Nanobody Mutations and Their Predicted Effects on Binding a DprA-like Protein

The target is DprA-like DNA processing chain A, and the sequence shown may be one domain of it. The binding site is mostly helical, with adjoining loops, and mixes charged and polar side chains with exposed hydrophobic ones.

Target sequence: MTHRVLITGSRDWTDRHAVGLALQSELEKHGEILILNGMCERGADLHAHEYYLMHGSKWVREKEFPADWSRDCTSSCYHKPRYRNGERYCPLAGHLRNQAMVDFGADVCLAFPLEDSRGTYDCMKRAKKAKIPVRNLGFGGERCQPRLNYHSMPHRGCILR

Starting nanobody, 121 residues: QWQLVESGGGLVQAGGSLRLSCTASGRGFGRFPMGWYRQTAGNEREWVAFINANGRTFYADSVKGRFTISRDNAKNTVYLQMNSLKPEDTAVYYCARILLFSRGDPEPDYWGQGTPVTVSS

The two are predicted to dock like this:
Amino acid sequence: MTHRVLITGSRDWTDRHAVGLALQSELEKHGEILILNGMCERGADLHAHEYYLMHGSKWVREKEFPADWSRDCTSSCYHKPRYRNGERYCPLAGHLRNQAMVDFGADVCLAFPLEDSRGTYDCMKRAKKAKIPVRNLGFGGERCQPRLNYHSMPHRGCILR
Amino acid sequence: QWQLVESGGGLVQAGGSLRLSCTASGRGFGRFPMGWYRQTAGNEREWVAFINANGRTFYADSVKGRFTISRDNAKNTVYLQMNSLKPEDTAVYYCARILLFSRGDPEPDYWGQGTPVTVSS
């Protein structure tokens, strides 16, 4: 059975090694993974997508959940439209995308929040409510353990426990 | 935990050929991209070739057309066939398991100890 890995993290997450190591560890452990990715253009989502581009195979697949920022706010959207750089957007689109990922279902949520990453903490909360195990690998989360046999490039990468 | 062991290095005359082998002791060998790197004295390791889990191959420009990477997943082994060798190919060659792809270059999470190759003119 394919192990479903929900990725969530800050748009400003820069440690791509942490994201790659976390996904590689899931692949080693479970043999086959499906990455659920919110498809933010930068940060943890981008780093997870870059892992998929390198590792994509019958054992490593990705399902995309982009937010529809241009959606019309209807009666079910209790916010007025907002603007960014002159373009109209729906402020709930990210939350709806997070819920869609959770509703699809996952075996684990790997989270990479920075200190004030509202979207990431929103996704973590939704995952916990749905009884998806959440591993916080960012701010305020689990301690990282470096790989002991990593010879040529010491770095801040982690092996998850 | 993975261990990688290279073999097949040695001394060869320019224009000659060598075949390097790398055997992995780790679970799921066929599910991971593998690569070869090389390092000359005083320089950083440079990527040479890699092969992903679906068998697609990629090469650095300096070796394209001369080197061939392949894998035998039943033997947990990756190979580098090096033809038309030049003195510039003299280096310690390292087998690696690839973690991620950054700016077009793969980055490994496991390395072998290396096998020396010397190409004499």
């Amino acid at each position: 059975m394919t192990h479903r890995v929900l990725i969530t993290g800050s748009r400003d997450w820069t440690d791509r090694h942490a994201v790659g190591l976390a996904l590689q560890s899931e692949l080693e452990k479970h043999g086959e993974i499906l990455i659920l990715n919110g498809m933010c253009e930068r940060g943890a989502d981008l780093h997870a997508h870059e892992y998929y581009l390198m590792h994509g195979s019958k054992w490593v697949r990705e399902k995309e959940f982009p937010a529809d920022w241009s959606r019309d706010c209807t009666s079910s959207c209790y916010h007025k439209p907002r603007y960014r750089n002159g373009e109209r957007y729906c402020p709930l689109a990210g939350h709806l995308r997070n819920q869609a990922m959770v509703d699809f279902g996952a075996d684990v949520c790997l989270a990479f929040p920075l200190e004030d990453s509202r979207g990431t903490y929103d996704c973590m909360k939704r995952a916990k409510k749905a009884k998806i195990p959440v591993r916080n690998l960012g701010f305020g989360g689990e301690r990282c353990q470096p790989r002991l046999n990593y010879h040529s490039m010491p770095h801040r990468g982690c092996i998850l426990r | 935990q993975w261990q990688l062991v290279e073999s097949g290095g040695g001394l060869v005359q320019a224009g000659g050929s060598l075949r390097l082998s790398c055997t992995a002791s780790g679970r799921g060998f066929g599910r991971f991209p593998m690569g070869w790197y090389r390092q000359t004295a005083g320089n950083e390791r440079e990527w040479v070739a890699f092969i992903n889990a679906n068998g697609r191959t990629f090469y650095a420009d300096s070796v394209k057309g001369r080197f061939t990477i392949s894998r035998d997943n039943a033997k947990n082994t990756v190979y580098l066939q090096m033809n038309s060798l030049k003195p510039e190919d003299t280096a310690v060659y390292y087998c690696a398991r690839i973690l991620l792809f950054s700016r077009g270059d793969p980055e490994p999470d496991y390395w072998g100890q290396g096998t020396p190759v010397t190409v004499s003119s």

The structures and binding outcomes here are a prediction model's informed guesses, not measurements. Numbering is sequential along each chain and follows no antibody scheme. All mutations are in the nanobody, whose binding loops are CDR1, CDR2 and CDR3. Each mutant is made from, and compared with, the baseline, meaning the best design so far.

Mutant 1. How does valine in place of Phe101 change affinity for the target? Result: Predicted affinity stays about the same, and the baseline stands. In CDR3, both side chains rest against the target's Met54. A small aliphatic group can maintain this hydrophobic contact, so an aromatic ring seems unnecessary.

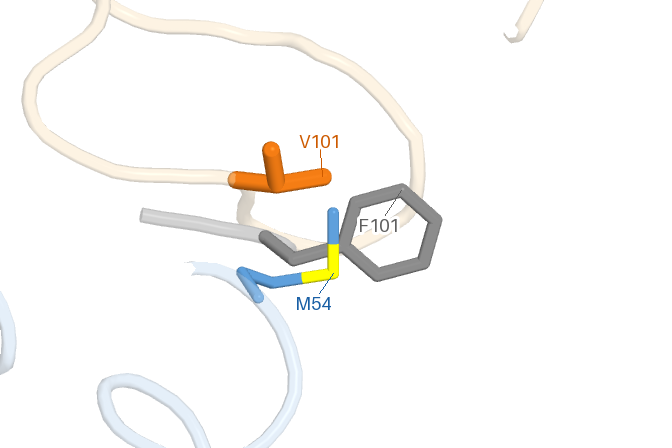
Valine in place of Phe101 beside the target's Met54, with the old side chain gray, the new one orange and the target residue blue. Dashes in these pictures mark polar contacts in a single prediction; the text counts only contacts that most of the models share.

Mutant 2. How should the mutant with leucine in place of Asp109 rank against the baseline? Result: Below it in predicted binding. This CDR3 aspartate forms a hydrogen bond with the target's Gln24 and a salt bridge with its Arg147. Leucine can form neither, which may explain why the mutant cannot be placed reliably on the target.

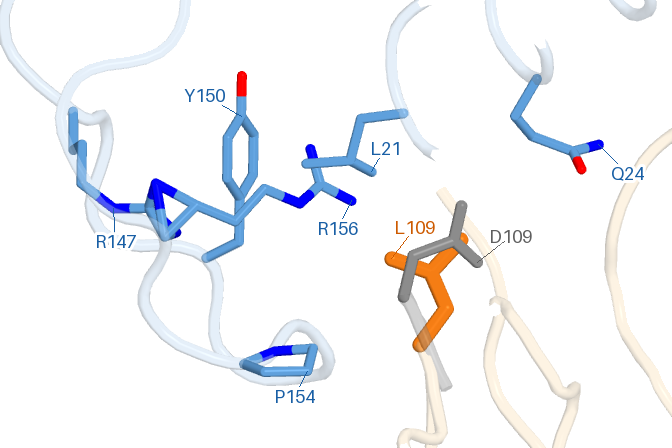
Leucine in place of Asp109, with the target's Leu21, Gln24 and Arg147.

Mutant 3. What does proline in place of Ala53 do to binding? Result: It is predicted to impair binding. Ala53 in CDR2 lies against the target's Trp59, whereas the mutant's position is uncertain. Proline restricts the backbone and lacks an amide hydrogen, so it may distort this turn.

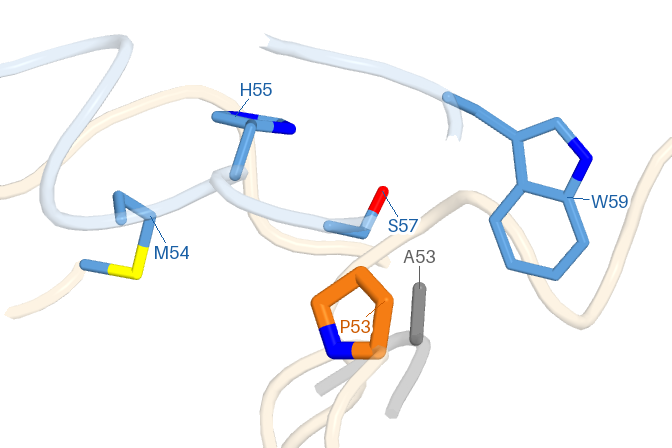
Proline in place of Ala53, with the target's His55, Ser57 and Trp59.

Mutant 4. Does serine in place of Phe32 compromise recognition of the target? Result: Yes, predicted recognition suffers. The CDR1 phenylalanine covers Gln24, Leu27 and Glu28 on a target helix. The mutant has no dependable bound structure, but small, polar serine would presumably leave that surface uncovered.

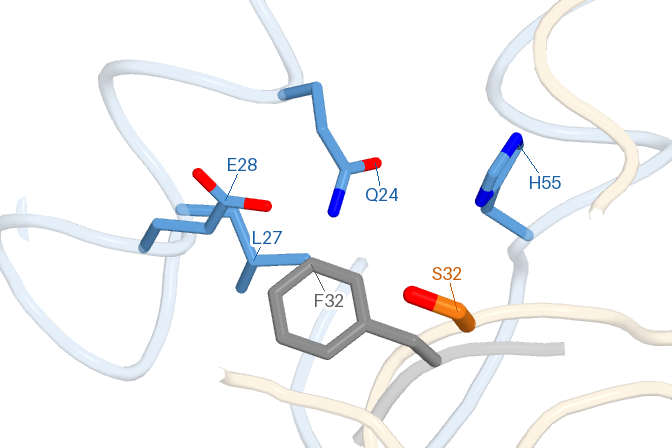
Serine in place of Phe32, with the target's Gln24, Leu27 and Glu28.

Mutant 5. Gain, loss or no change from asparagine in place of Arg31? Result: A predicted loss. From CDR1, arginine hydrogen-bonds to the backbone of the target's Gly31 and lies along that glycine and the target's Trp59. Asparagine is probably too short to do both, though the mutant's placement is too uncertain to confirm this.

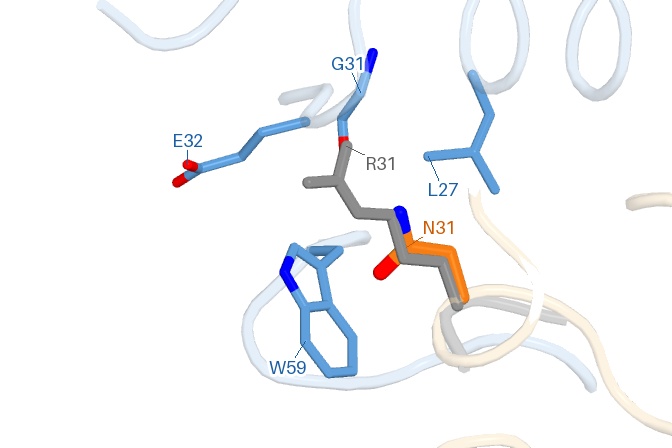
Asparagine in place of Arg31, overlaid on the baseline's pose, with the target's Gly31 and Trp59.

Mutant 6. Should aspartate in place of Arg97 be considered a downgrade? Result: Yes, a predicted downgrade. Arg97, at the base of CDR3, forms a salt bridge with the target's Glu28. No clear binding arrangement emerges for the mutant, plausibly because reversing the charge turns attraction into repulsion.

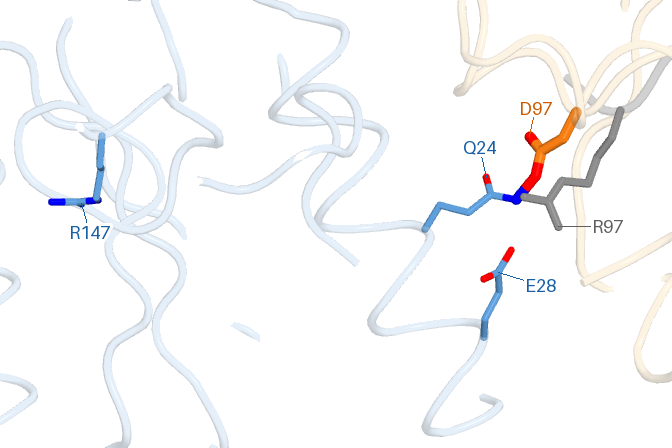
Aspartate in place of Arg97, with the target's Gln24, Glu28 and Arg147.

Mutant 7. How does leucine in place of Phe101 change affinity? Result: Predicted affinity rises, and this mutant replaces the starting design as the baseline. Leucine keeps the contact with the target's Met54, although the nanobody's Leu100 loses touch with the target's His17. Leucine may fit the methionine best because it reaches farther than valine and is less bulky than phenylalanine.

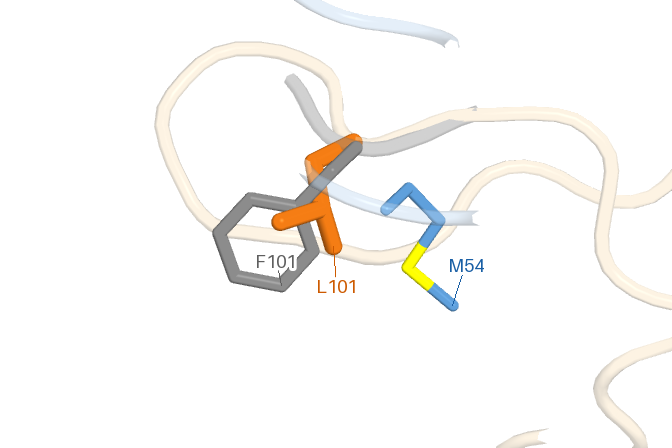
Leucine in place of Phe101, with the target's Met54.

Mutant 8. Where should glycine in place of Arg103 rank against the baseline? Result: About level in predicted binding, so it is not kept. Neither residue at this CDR3 position engages the target consistently, which may be why the side chain is dispensable. The nanobody's Ser102 gains a hydrogen bond to the target's Arg16 without evident benefit.

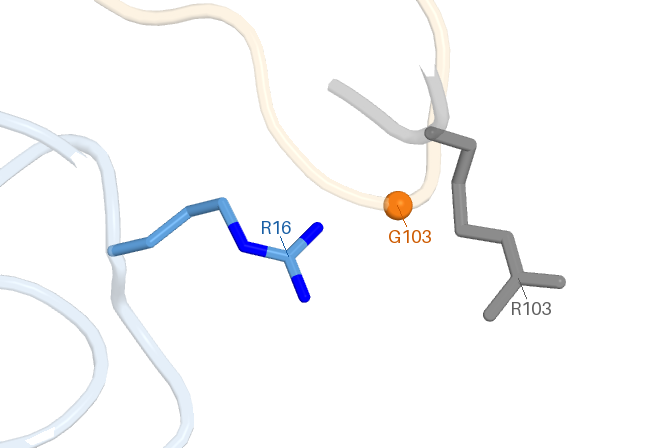
Glycine in place of Arg103, with the target's Arg16.

Mutant 9. What does tyrosine in place of Phe32 do to binding? Result: It severely impairs predicted binding. Tyrosine only adds a hydroxyl to the ring that meets the target's Gln24, Leu27 and Glu28, yet the complex becomes uncertain. With serine also faring poorly, the likely reading is a snug site that needs a ring and cannot accommodate a polar tip.

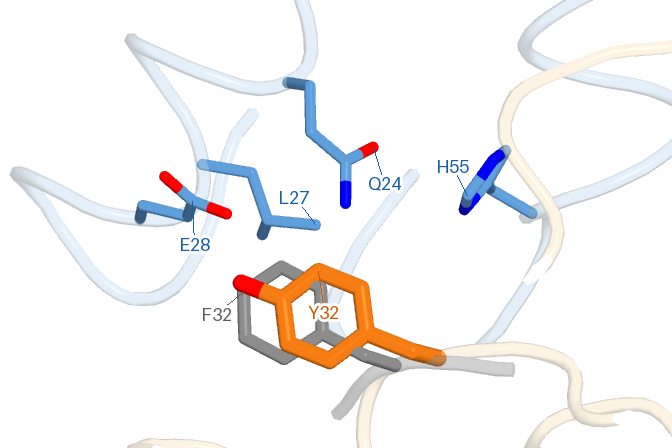
Tyrosine in place of Phe32, with the target's Gln24, Leu27 and Glu28.

Mutant 10. Does serine in place of Glu107 compromise recognition? Result: Yes, predicted recognition is poorer. Both CDR3 residues merely graze the target's His17, and the nanobody's Leu100 gains contact with the target's Tyr51, so the contacts do not explain the loss. Glutamate's negative charge may suit the nearby basic surface.

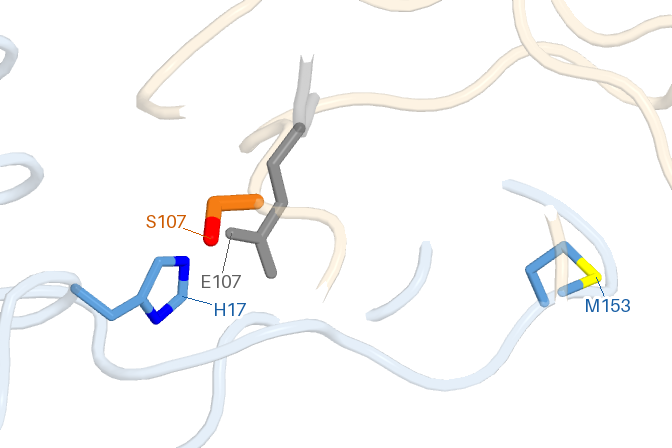
Serine in place of Glu107, with the target's His17 and Met153.

Mutant 11. Gain, loss or no change from lysine in place of both Leu99 and Ser102, with phenylalanine in place of Tyr110? Result: A large predicted loss. Of these CDR3 residues, Leu99 nestles among the target's His17, Gly20, Leu21 and Gln24, with a backbone hydrogen bond to its His55. Ser102 and Tyr110 only brush the target's Arg16 and Glu28, respectively. Burying a charge at position 99 is a plausible cause, but the mutant gives no trustworthy complex and the mutations are not separated.

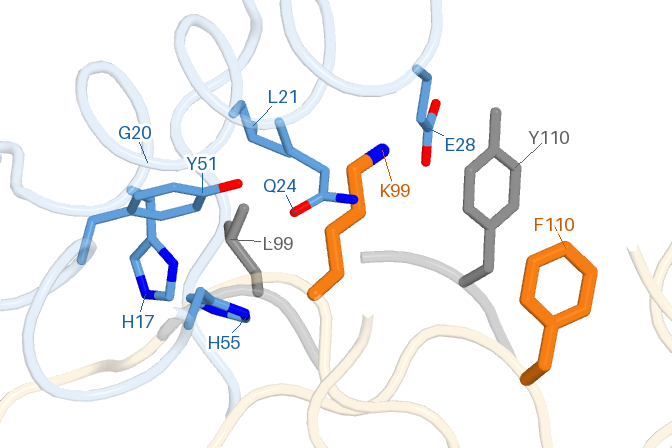
Lysine in place of Leu99 and phenylalanine in place of Tyr110, with the target's His17, Leu21, Gln24 and Glu28.

Mutant 12. Is aspartate in place of Asn54 a downgrade from the baseline? Result: No, it is a predicted upgrade and joins Leu101 in the baseline. Either CDR2 residue makes only glancing contact with the target's Gly56, so local contacts offer no clear explanation. The nanobody's Ile98 gains a backbone hydrogen bond to the target's His55, suggesting a subtle change in seating.

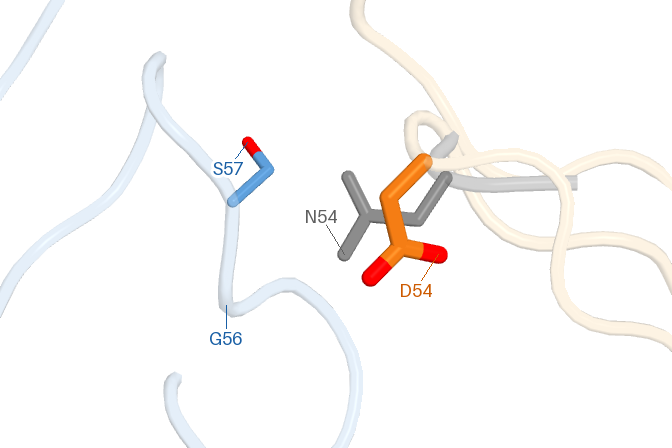
Aspartate in place of Asn54, with the target's Gly56 and Ser57.

Mutant 13. How does affinity change with phenylalanine in place of Leu101, glycine in place of Glu107 and threonine in place of Asp109? Result: Predicted affinity falls sharply. In the baseline, these residues respectively meet the target's Met54, skim its His17 and hydrogen-bond to its Gln24. The mutant has no settled position on the target. Undoing the favorable leucine and removing two negative charges from CDR3 may all contribute, in unknown shares.

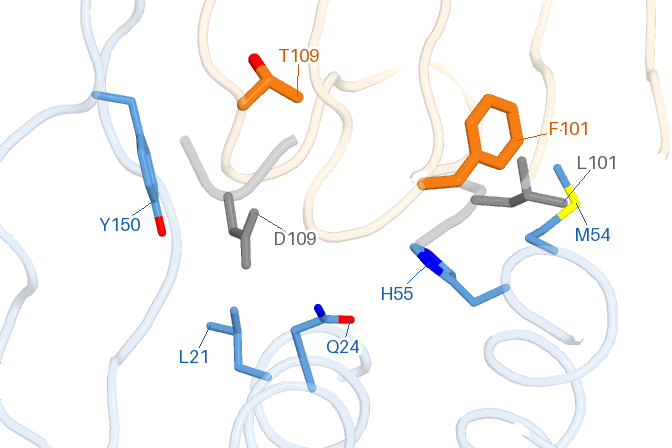
Threonine in place of Asp109 and phenylalanine in place of Leu101, with the target's Leu21, Gln24 and Met54.

Mutant 14. How should valine in place of Leu100 rank against the baseline? Result: Below it in predicted binding. This CDR3 leucine leans on the target's Arg16, whereas valine meets its His17 instead. The shorter side chain apparently fits less well, and a new contact between the nanobody's Asp54 and the target's Ser57 does not compensate.

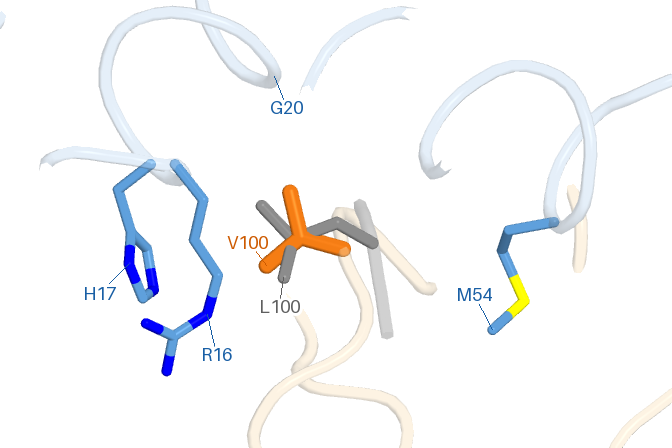
Valine in place of Leu100, with the target's Arg16 and His17.

Mutant 15. What does glycine in place of Ser102 do to binding? Result: It leaves predicted binding about the same, and the baseline stands. Both residues sit at the fringe of the target's Arg16. The nanobody's Leu101 gains a backbone hydrogen bond to that arginine and its Trp111 meets the target's Met153, while its Ile98 loses the bond to the target's His55. These changes may cancel.

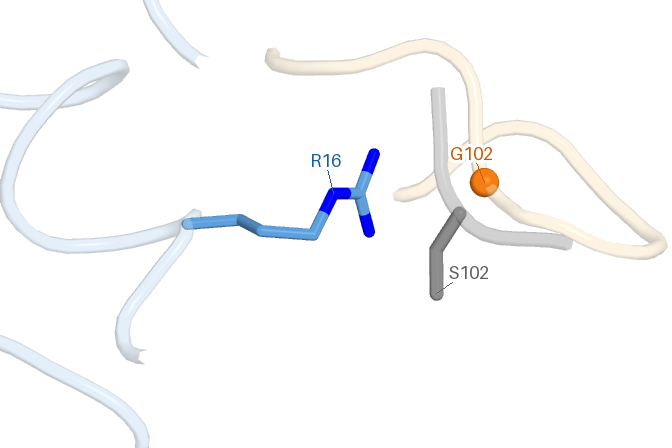
Glycine in place of Ser102, with the target's Arg16.

Mutant 16. Is recognition compromised by lysine in place of Phe58, glycine in place of Ser102 and threonine in place of Tyr110? Result: No, predicted recognition improves, and all three enter the baseline. Position 58 in CDR2 has no lasting target contact either way, and position 102 stays marginal. Tyr110 lies against and hydrogen-bonds to the target's Arg147, while threonine just reaches its Tyr150. The nanobody's Asp54, Pro106 and Asp109 gain contacts with the target's Ser57, Met54 and Leu21, respectively, suggesting a closer overall fit. Glycine alone is neutral, and no single mutation can be credited.

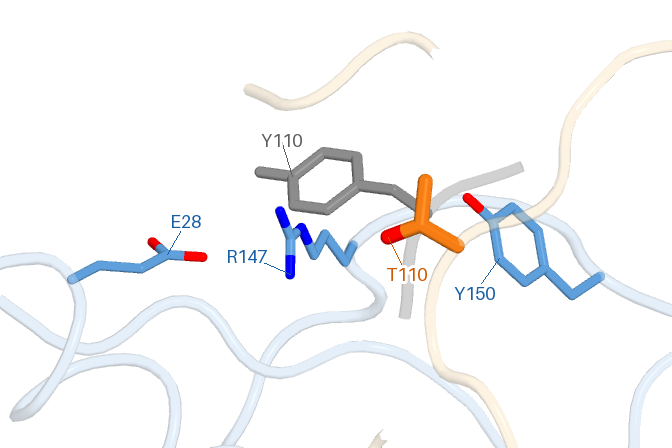
Threonine in place of Tyr110, with the target's Glu28, Arg147 and Tyr150.

Mutant 17. Gain, loss or no change from glycine in place of Asp105? Result: A predicted gain, carried into the baseline. Neither CDR3 residue holds a contact with the target. However, the nanobody's Asp54 gains a hydrogen bond to the backbone of the target's Lys58, and its Leu100 reaches the target's Glu50. Glycine's backbone freedom, or the removal of a charge, may help the loops settle.

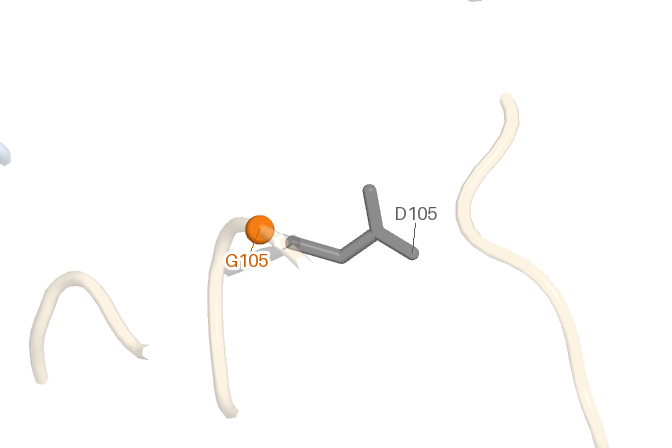
Glycine in place of Asp105, with no target residue near enough to draw.

Mutant 18. Should serine in place of Arg31, lysine in place of Arg97 and asparagine in place of Leu99 together count as a downgrade? Result: Yes, a large predicted one. The original residues engage the target at Gly31 and Trp59, at Glu28, and around Leu21, respectively. Lysine keeps the positive charge, but serine lacks arginine's reach and asparagine lacks leucine's hydrophobicity. With no reliable bound structure and three simultaneous mutations, the cause cannot be assigned.

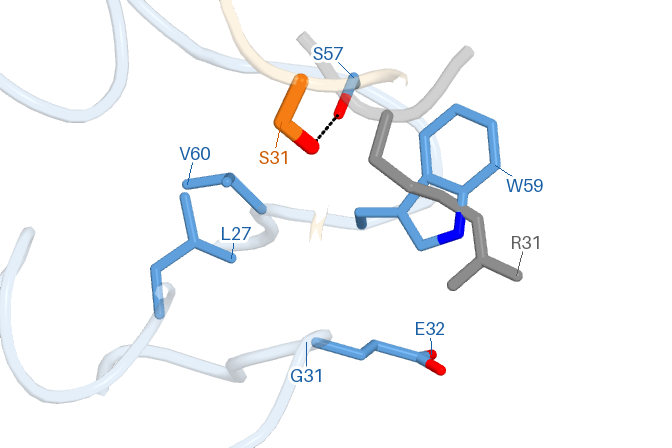
Serine in place of Arg31, with the target's Gly31, Glu32 and Trp59.

The best design overall is mutant 17, predicted to bind far better than the start. It carries Asp54, Lys58, Leu101, Gly102, Gly105 and Thr110.

Final sequence: QWQLVESGGGLVQAGGSLRLSCTASGRGFGRFPMGWYRQTAGNEREWVAFINADGRTKYADSVKGRFTISRDNAKNTVYLQMNSLKPEDTAVYYCARILLLGRGGPEPDTWGQGTPVTVSS

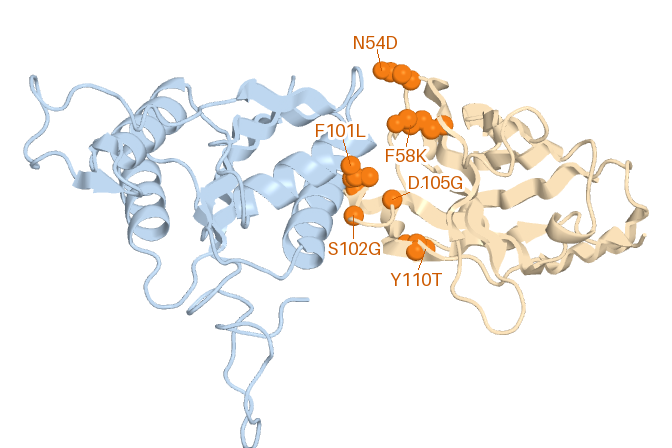
The final complex, with the target pale blue, the nanobody pale orange and side chains that differ from the start as orange spheres.

The predictions favor a binder with a closely fitted hydrophobic center. The nanobody's Phe32 and Leu99 cover the target helix around Gln24, its Leu100 reaches the target's Arg16, Glu50 and Tyr51, and its Leu101 joins Phe50, Ile98 and Pro106 around the target's Met54. Leucine is preferred to valine at position 100 and does best of the residues tried at 101.

Around that center, they favor matched polar partners. The nanobody's Arg31 bonds to the backbone of the target's Gly31, and its Arg97 pairs with the target's Glu28. Acidic side chains suit nanobody position 54, beside the target's Ser57 and Lys58, position 107, beside its Arg16 and His17, and position 109, beside its Gln24. Glycine is tolerated at nanobody position 102 and favored at 105, apparently through an indirect effect.

The predictions argue against shrinking the nanobody's Phe32 or adding a hydroxyl to it, shortening Arg31, reversing the charge of Arg97, placing proline at 53 or removing the acids at 107 and 109. Polar or charged replacements for Leu99 also look risky, though that evidence comes only from combined mutations.